# Editing a minibinder against a response regulatory domain

Our target was a response regulatory domain-containing protein.

Target sequence: MRCLIVDDSAAFRAAATSMLERAGFDVVGIASTEAEALSCAQQLHPDVILLDIDLGAESGFDVAQALHRAGPPEPSVILISTHDEQDFADLIADSPALGFLPKFALSPESILKLVRS

Starting minibinder: MDKLERYKVMPRREKRKVRRRIRLKWIKRIVERKERGLDFTYEVIVLLAEFGKELTEEDIELLRRVMA

Backbone model:
Amino acid sequence: MRCLIVDDSAAFRAAATSMLERAGFDVVGIASTEAEALSCAQQLHPDVILLDIDLGAESGFDVAQALHRAGPPEPSVILISTHDEQDFADLIADSPALGFLPKFALSPESILKLVRS
Amino acid sequence: MDKLERYKVMPRREKRKVRRRIRLKWIKRIVERKERGLDFTYEVIVLLAEFGKELTEEDIELLRRVMA
Repeated sequence: MRCLIVDDSAAFRAAATSMLERAGFDVVGIASTEAEALSCAQQLHPDVILLDIDLGAESGFDVAQALHRAGPPEPSVILISTHDEQDFADLIADSPALGFLPKFALSPESILKLVRS
Repeated sequence: MDKLERYKVMPRREKRKVRRRIRLKWIKRIVERKERGLDFTYEVIVLLAEFGKELTEEDIELLRRVMA
């Protein structure tokens, strides 16, 4: 599983990378902005993108739209947040993203459940 | 305005209430994972990174017991 992590928190990126790589996932890149996410997606061809909704000045919902507009091959985009899913239910439903995981529920198992569903 | 935008313009007092609610959910999940024998290293690291300055002495003591 080739993963790109898009989040503006260095601590989160490091913790998520360590957790995923222990389970045999390949974290092929990290990004903190829309521009970096688009560039990394084109250059690295990840299977899954973990995309934080709050990227400071930018919204992960906008990044998800930009990744979708970039077209095939499309990675599976999973939105992530410190908030719970109910806080964003309408926005998640309208997003092209595959799904949403609160950061507290992020795990190899929860990612695989979304990808394989 | 979505909830992310509403949160960003919220008064500081209300932001503290939202952050406290989320912090307590993190701590509860850490305890639950410990009780189930699951790894919780990731959750602790992210809790400390996102909420470390907001942890109470009670929160810290609970985490010490869980991590021991």

All structures and outcomes here were predicted by a model, not measured, and real binding may differ.

## Trial 1: L4→M + I22→T

L4→M + I22→T appeared to have no real effect on predicted binding. In the binder's first helix, methionine kept leucine's contacts with target I53 and D54 and also reached F88. In the second helix, threonine traded packing against target H83 for a hydrogen bond to it. Binder K8 lost its salt bridge to target D54, so perhaps gains and losses cancelled. The starting design remained the running best.

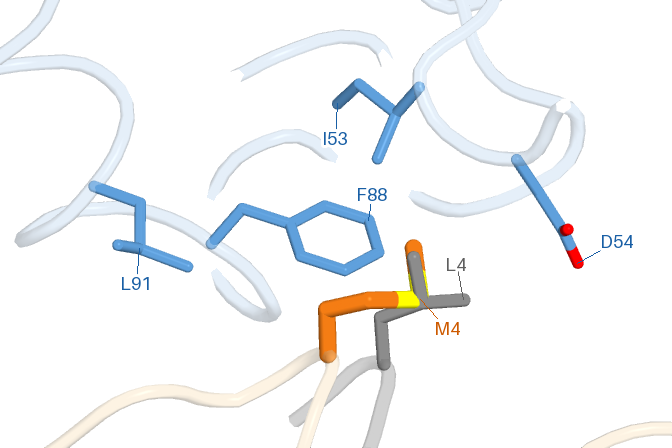
L4→M near target I53, D54 and F88, with the old side chain gray, the new one orange and target residues blue. Only one of the repeated predictions is pictured each time, with dashes for its possible hydrogen bonds; only those that persist from model to model count as bonds in the text.

## Trial 2: E50→P

For this binder, E50→P was predicted to hinder binding severely. The glutamate, in the third helix, had rested against target T82, and with proline the binder could not be placed reliably. Proline lacks the backbone hydrogen a helix depends on, so it may have distorted this one. The edit was dropped.

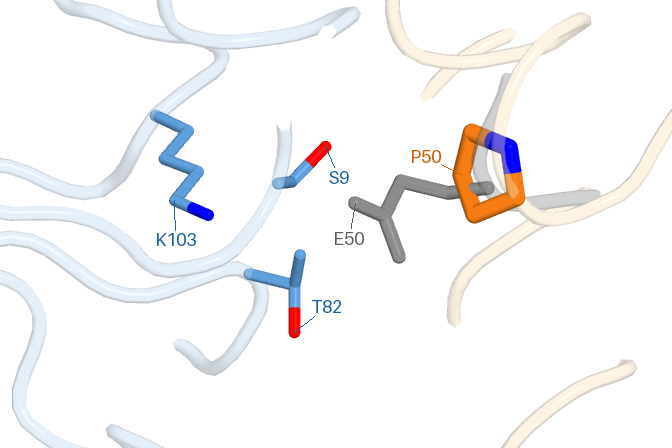
E50→P near target S9, T82 and K103, with the variant laid onto the earlier design's pose.

## Trial 3: D2→S + E50→V

Relative to the running best, D2→S + E50→V gave a roughly equivalent binder in the model. Serine, in the binder's opening loop, still met target L91, and valine still met target T82, which suggests that neither negative charge was essential. Elsewhere, binder L4 and W26 gained some packing while Y42 lost some. Neither edit was kept.

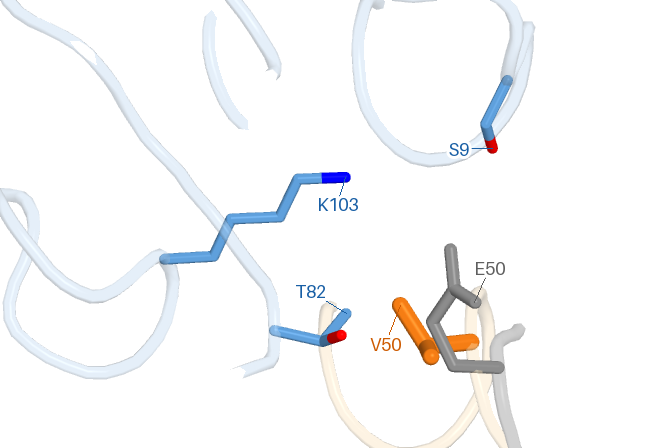
E50→V beside target S9, T82 and K103.

## Trial 4: D2→Q + A49→S

With D2→Q + A49→S introduced, predicted affinity held steady. Glutamine lay against target L91 as aspartate had, and position 49, in the third helix, only grazed target A11 with either side chain. The added hydroxyl apparently had little to do there, and the running best stood.

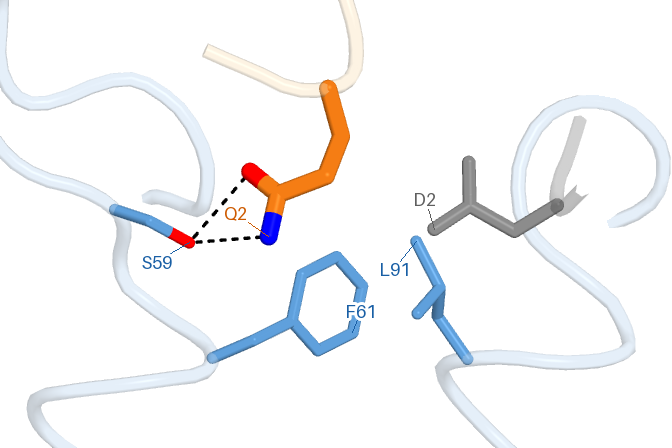
D2→Q near target S59, F61 and L91, with the old binder laid onto the new pose.

## Trial 5: Y42→R + E50→G

Y42→R + E50→G was computed to be highly detrimental to binding. Consider what the tyrosine had been doing. From the third helix it covered target F12, A15, A16, M19, K103 and L106, and hydrogen-bonded to the K103 backbone. Arginine would bring a charge to that largely nonpolar patch, while glycine would remove the side chain touching target T82 and could make the helix floppier. No trustworthy pose emerged, so either edit could have been responsible, and both were discarded.

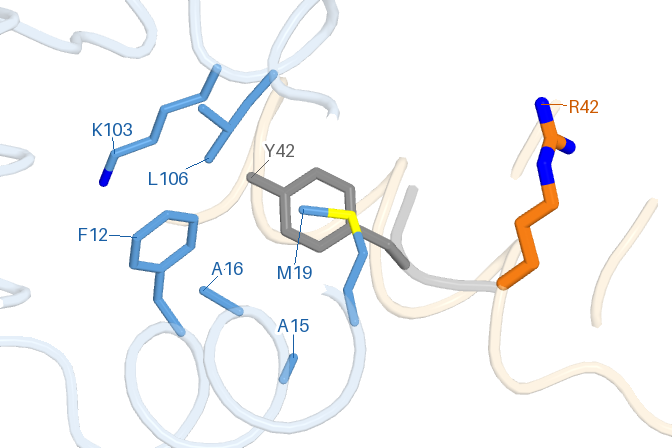
Y42→R among target F12, A15, M19, K103 and L106.

## Trial 6: K8→H + K25→R

With K8→H + K25→R, the binder's modelled hold on the target was essentially unchanged. K8, in the first helix, had formed a salt bridge with target D54 and a hydrogen bond to the G56 backbone. Histidine found no lasting partner, hinting that those links were dispensable. In the second helix, arginine preserved the salt bridge to target D84 and added packing on F104, which may also have compensated. The pair was not carried forward.

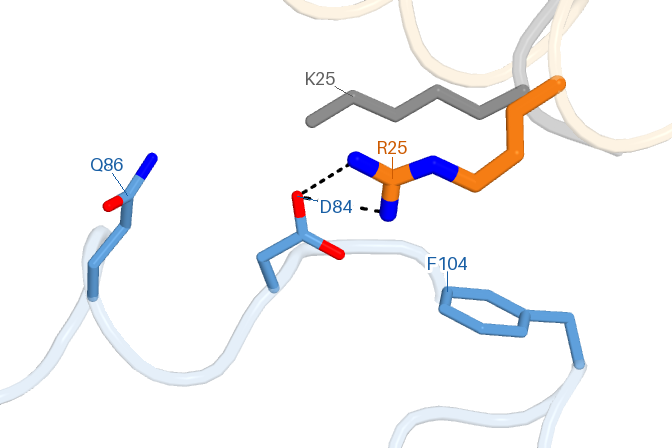
K25→R beside target D84, Q86 and F104.

## Trial 7: K3→T

K3→T appeared to leave predicted binding where it was. The lysine, at the start of the first helix, had leaned on target D87. Threonine kept that contact, hydrogen-bonded to the D87 backbone and touched target F88. Notice that extra contacts did not amount to a better design, so the running best stayed.

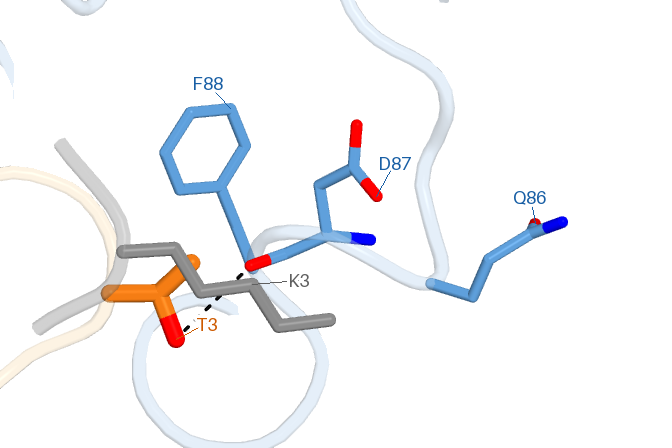
K3→T beside target Q86, D87 and F88.

## Trial 8: D2→T + E50→D

In this binder, D2→T + E50→D was expected to hinder binding. The original residues had touched target L91 and T82 respectively, but the variant's placement was too uncertain to read new contacts from. Since position 2 had accepted serine and glutamine, we might suspect the aspartate, which is shorter than glutamate and less suited to a helix. The edits were not tested apart, however, and both were dropped.

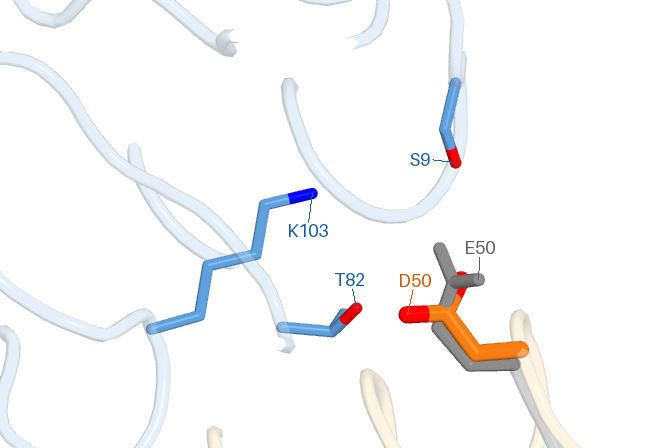
E50→D near target S9, T82 and K103.

## Trial 9: W26→L + R29→M

Compared with the running best, W26→L + R29→M made an equivalent binder by prediction. Both positions lay in the second helix, and both still pressed on target F104. The smaller leucine no longer reached target K103, and binder K3 came away from target D87. F104 thus seemed content with aliphatic neighbours, but the edits were not kept.

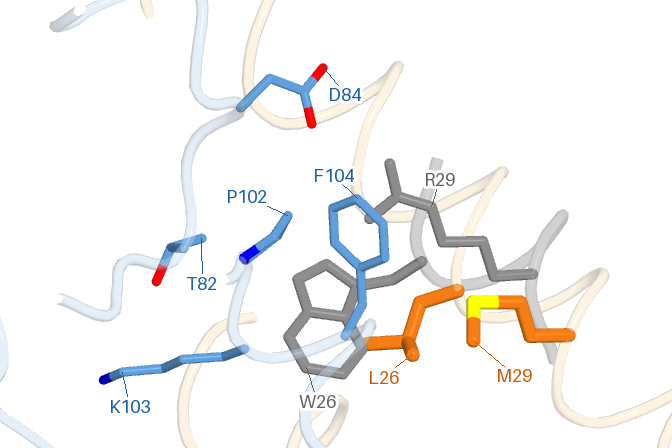
W26→L + R29→M near target K103 and F104.

## Trial 10: R21→T

Once R21→T was introduced, computed affinity stayed level. This second-helix arginine had only brushed target D87, and threonine made no consistent contact. The position probably contributed little, and the starting design was still the running best.

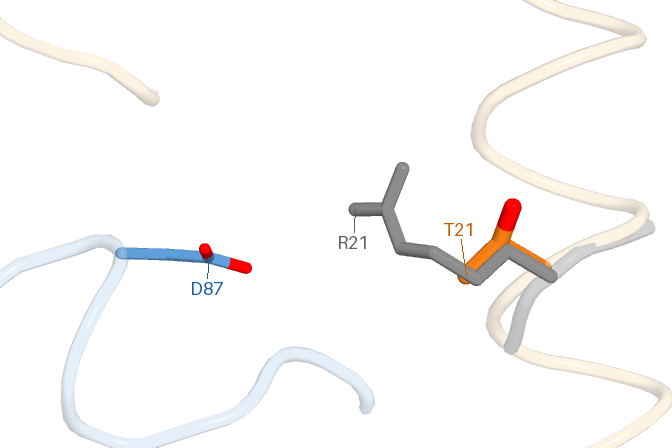
R21→T shown with target D87.

## Trial 11: K3→F

K3→F was predicted to be strongly beneficial for binding. Where lysine had touched only target D87, phenylalanine lay against H83, D87 and F88. Recall that threonine had also reached F88, without benefit. The difference may have been a broad nonpolar ring able to meet the rings of both H83 and F88. This variant became the running best.

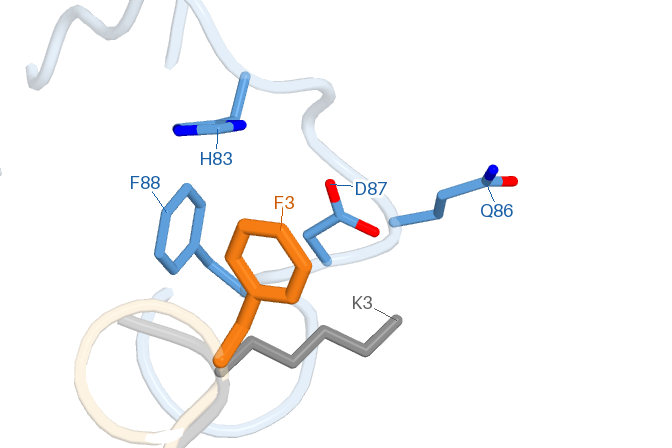
K3→F among target H83, D87 and F88.

## Trial 12: R29→V + E43→H

With R29→V + E43→H, the binder's predicted hold tightened. In the running best, R29 had packed against target F104 and hydrogen-bonded to its backbone, whereas valine hardly reached it. In the third helix, E43 had only skimmed F104, while histidine hydrogen-bonded to the backbone of target L106. Binder I22 also gained contact with F104, and binder R33 formed a salt bridge with target E109. These gains plausibly outweighed the loss, though we cannot credit either edit alone. Both joined F3 in the running best.

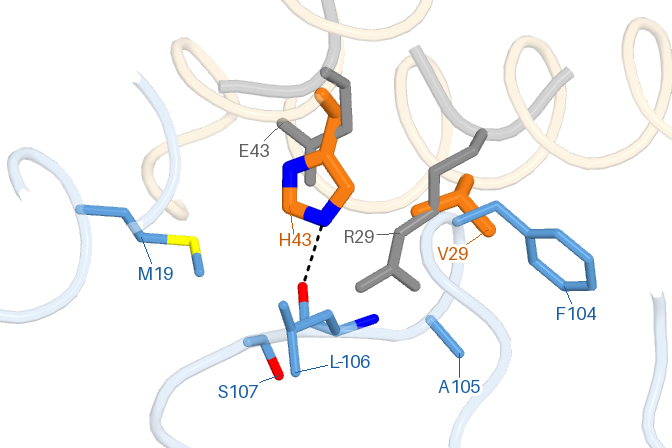
R29→V + E43→H near target F104, L106 and S107.

## Trial 13: F3→V + L4→Y

F3→V + L4→Y appeared to impair modelled binding greatly. Valine kept target D87 and F88 but fell short of H83, much as threonine had. Tyrosine hydrogen-bonded to target D54 but gave up leucine's packing on I53 and F88. Each edit thinned the first helix's packing, so both may have contributed, and neither was retained.

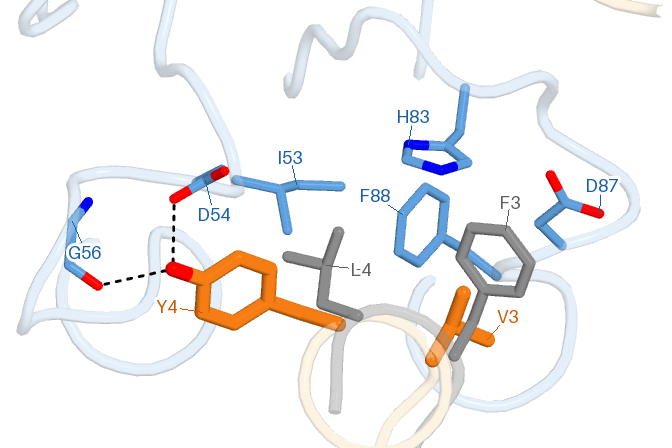
F3→V + L4→Y near target I53, D54, H83 and F88.

## Trial 14: V29→I

For this binder, V29→I hindered predicted binding badly. Isoleucine packed more fully against target F104 than valine had, yet binder I22 lost F104, and the links from binder R33 to target E109 and binder H43 to target L106 vanished. Contacts gained by binder K8 and E50 evidently did not make up for that. Size alone is a weak explanation, since arginine and methionine had both fitted here earlier. Perhaps the arrangement reached in trial 12 left less room. Valine stayed.

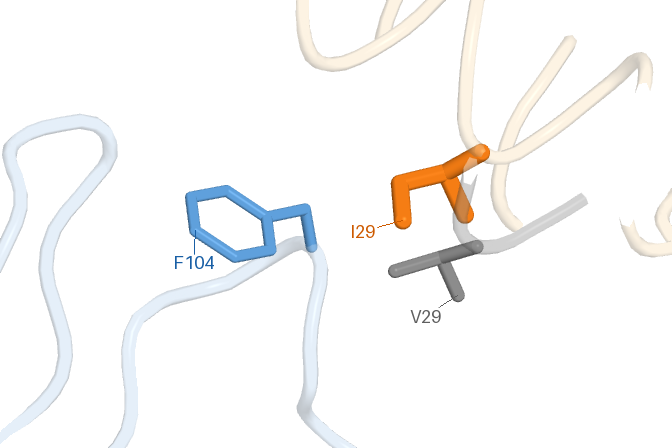
V29→I beside target F104.

## Trial 15: W26→Y + Y42→W

Relative to the running best, W26→Y + Y42→W made a far poorer binder in the model. Tyrosine at 26 kept target F104 but exchanged K103 for packing and a backbone hydrogen bond at T82. Tryptophan at 42 kept the old contacts and added a hydrogen bond to the backbone of target L106. Those local changes do not explain the result. Farther off, other binder residues gained target F104, but binder L4, Y7 and I22 lost target D54, H83 and F104 respectively, possibly reflecting a poorer overall fit. The pair was set aside.

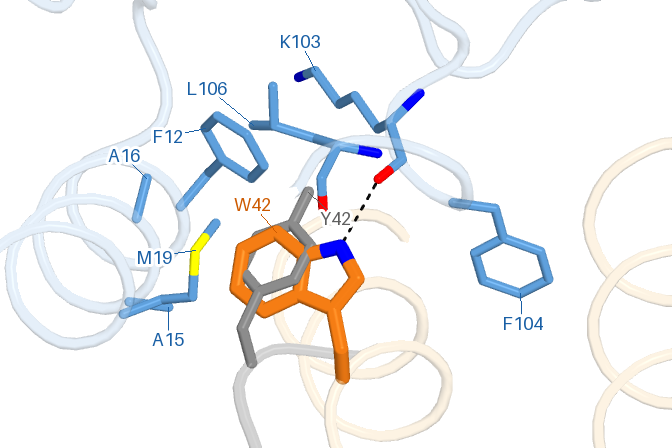
Y42→W among target F12, M19, K103 and L106.

## Trial 16: Y42→Q

With Y42→Q introduced, predicted affinity fell sharply. Glutamine still touched target A15 and M19 and hydrogen-bonded to S18, but lost F12, A16, L106 and the bond to the K103 backbone. Binder I45 also left target A15. Here we had position 42 on its own, and a slim polar side chain seemed unable to cover the patch as a ring did. Tyrosine stayed.

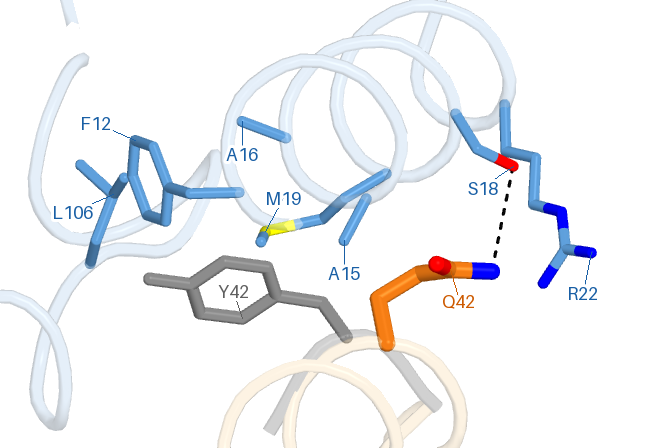
Y42→Q near target F12, A15, S18 and M19.

## Trial 17: K8→G + R33→W

K8→G + R33→W was expected to be very detrimental to binding. By now K8 only grazed target D54 and G56, so glycine removed little contact, though it may have weakened the first helix. In the second helix, tryptophan gave up the salt bridge to target E109 and merely brushed S107. The whole binder shifted, with its F3 leaving target H83 and D87 for I53. Either edit could have driven this, and neither was kept.

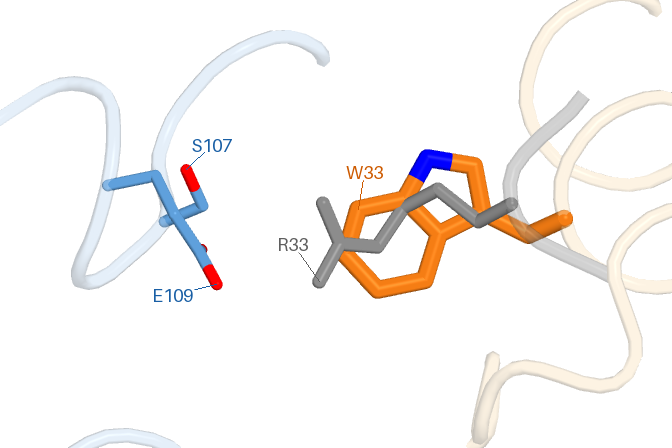
R33→W near target S107 and E109.

## Trial 18: F3→Y + I22→T

With F3→Y + I22→T, the binder's computed hold loosened greatly. Tyrosine retained target D87 and F88 but lost H83, while threonine replaced packing on target H83 and F104 with a hydrogen bond to H83. Despite new contacts elsewhere, binder Y7 also lost H83, and binder K25 and R33 lost their salt bridges. It is tempting to blame tyrosine's hydroxyl, because I22→T had been tolerated in trial 1. But I22 had no F104 contact to lose then, so the question stayed open. Both edits were dropped.

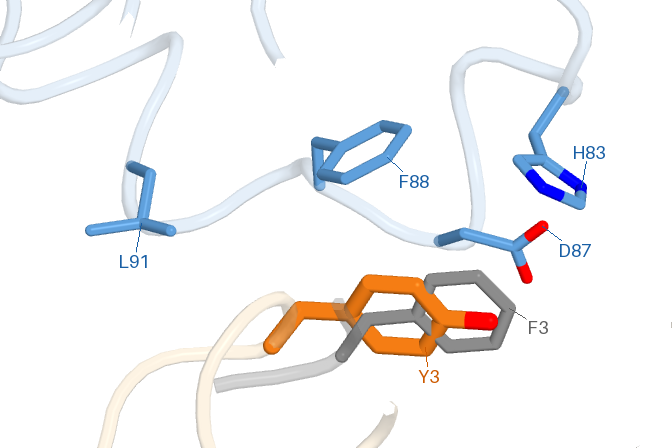
F3→Y among target H83, D87 and F88.

## The overall best: K3→F + R29→V + E43→H

The best design came from trial 12. It was predicted to bind far better than the start, with a confidently modelled interface.

Final sequence: MDFLERYKVMPRREKRKVRRRIRLKWIKVIVERKERGLDFTYHVIVLLAEFGKELTEEDIELLRRVMA

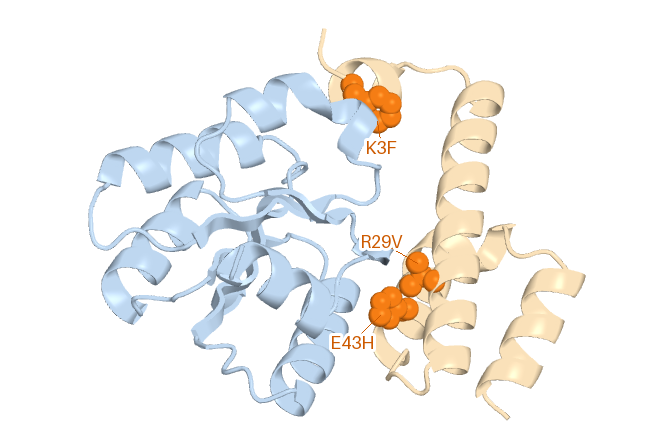
The final complex, with the target pale blue, the binder pale orange and side chains that differ from the start as orange spheres.

## What this target wants from a binder

So what did the predictions favor? In the binder's first helix, they favored phenylalanine at position 3, spanning target H83, D87 and F88. No other residue tried there reached H83. Beside it, leucine at 4 covered target I53, D54 and F88, methionine seemed an acceptable substitute, and binder Y7 added packing on H83.

In the third helix, they favored tyrosine at 42, covering the nonpolar patch of target F12, A15, A16, M19 and L106 while bonding to the K103 backbone. Histidine at 43, bonded to the target L106 backbone, was favored together with a small valine at 29. In the second helix, the best design placed nonpolar I22 and W26 against target F104, with positive K25 and R33 paired to target D84 and E109.

The predictions argued against glutamine at binder position 42, proline at 50 and, alongside H43, isoleucine at 29. Paired edits also cast suspicion on glycine in the helices, arginine or tryptophan at 42, and loss of the charge at 33. Binder positions 2, 21 and 49 looked more forgiving. Above all, the predictions did not reward a new hydrogen bond that came at the cost of packing around binder positions 3 and 42.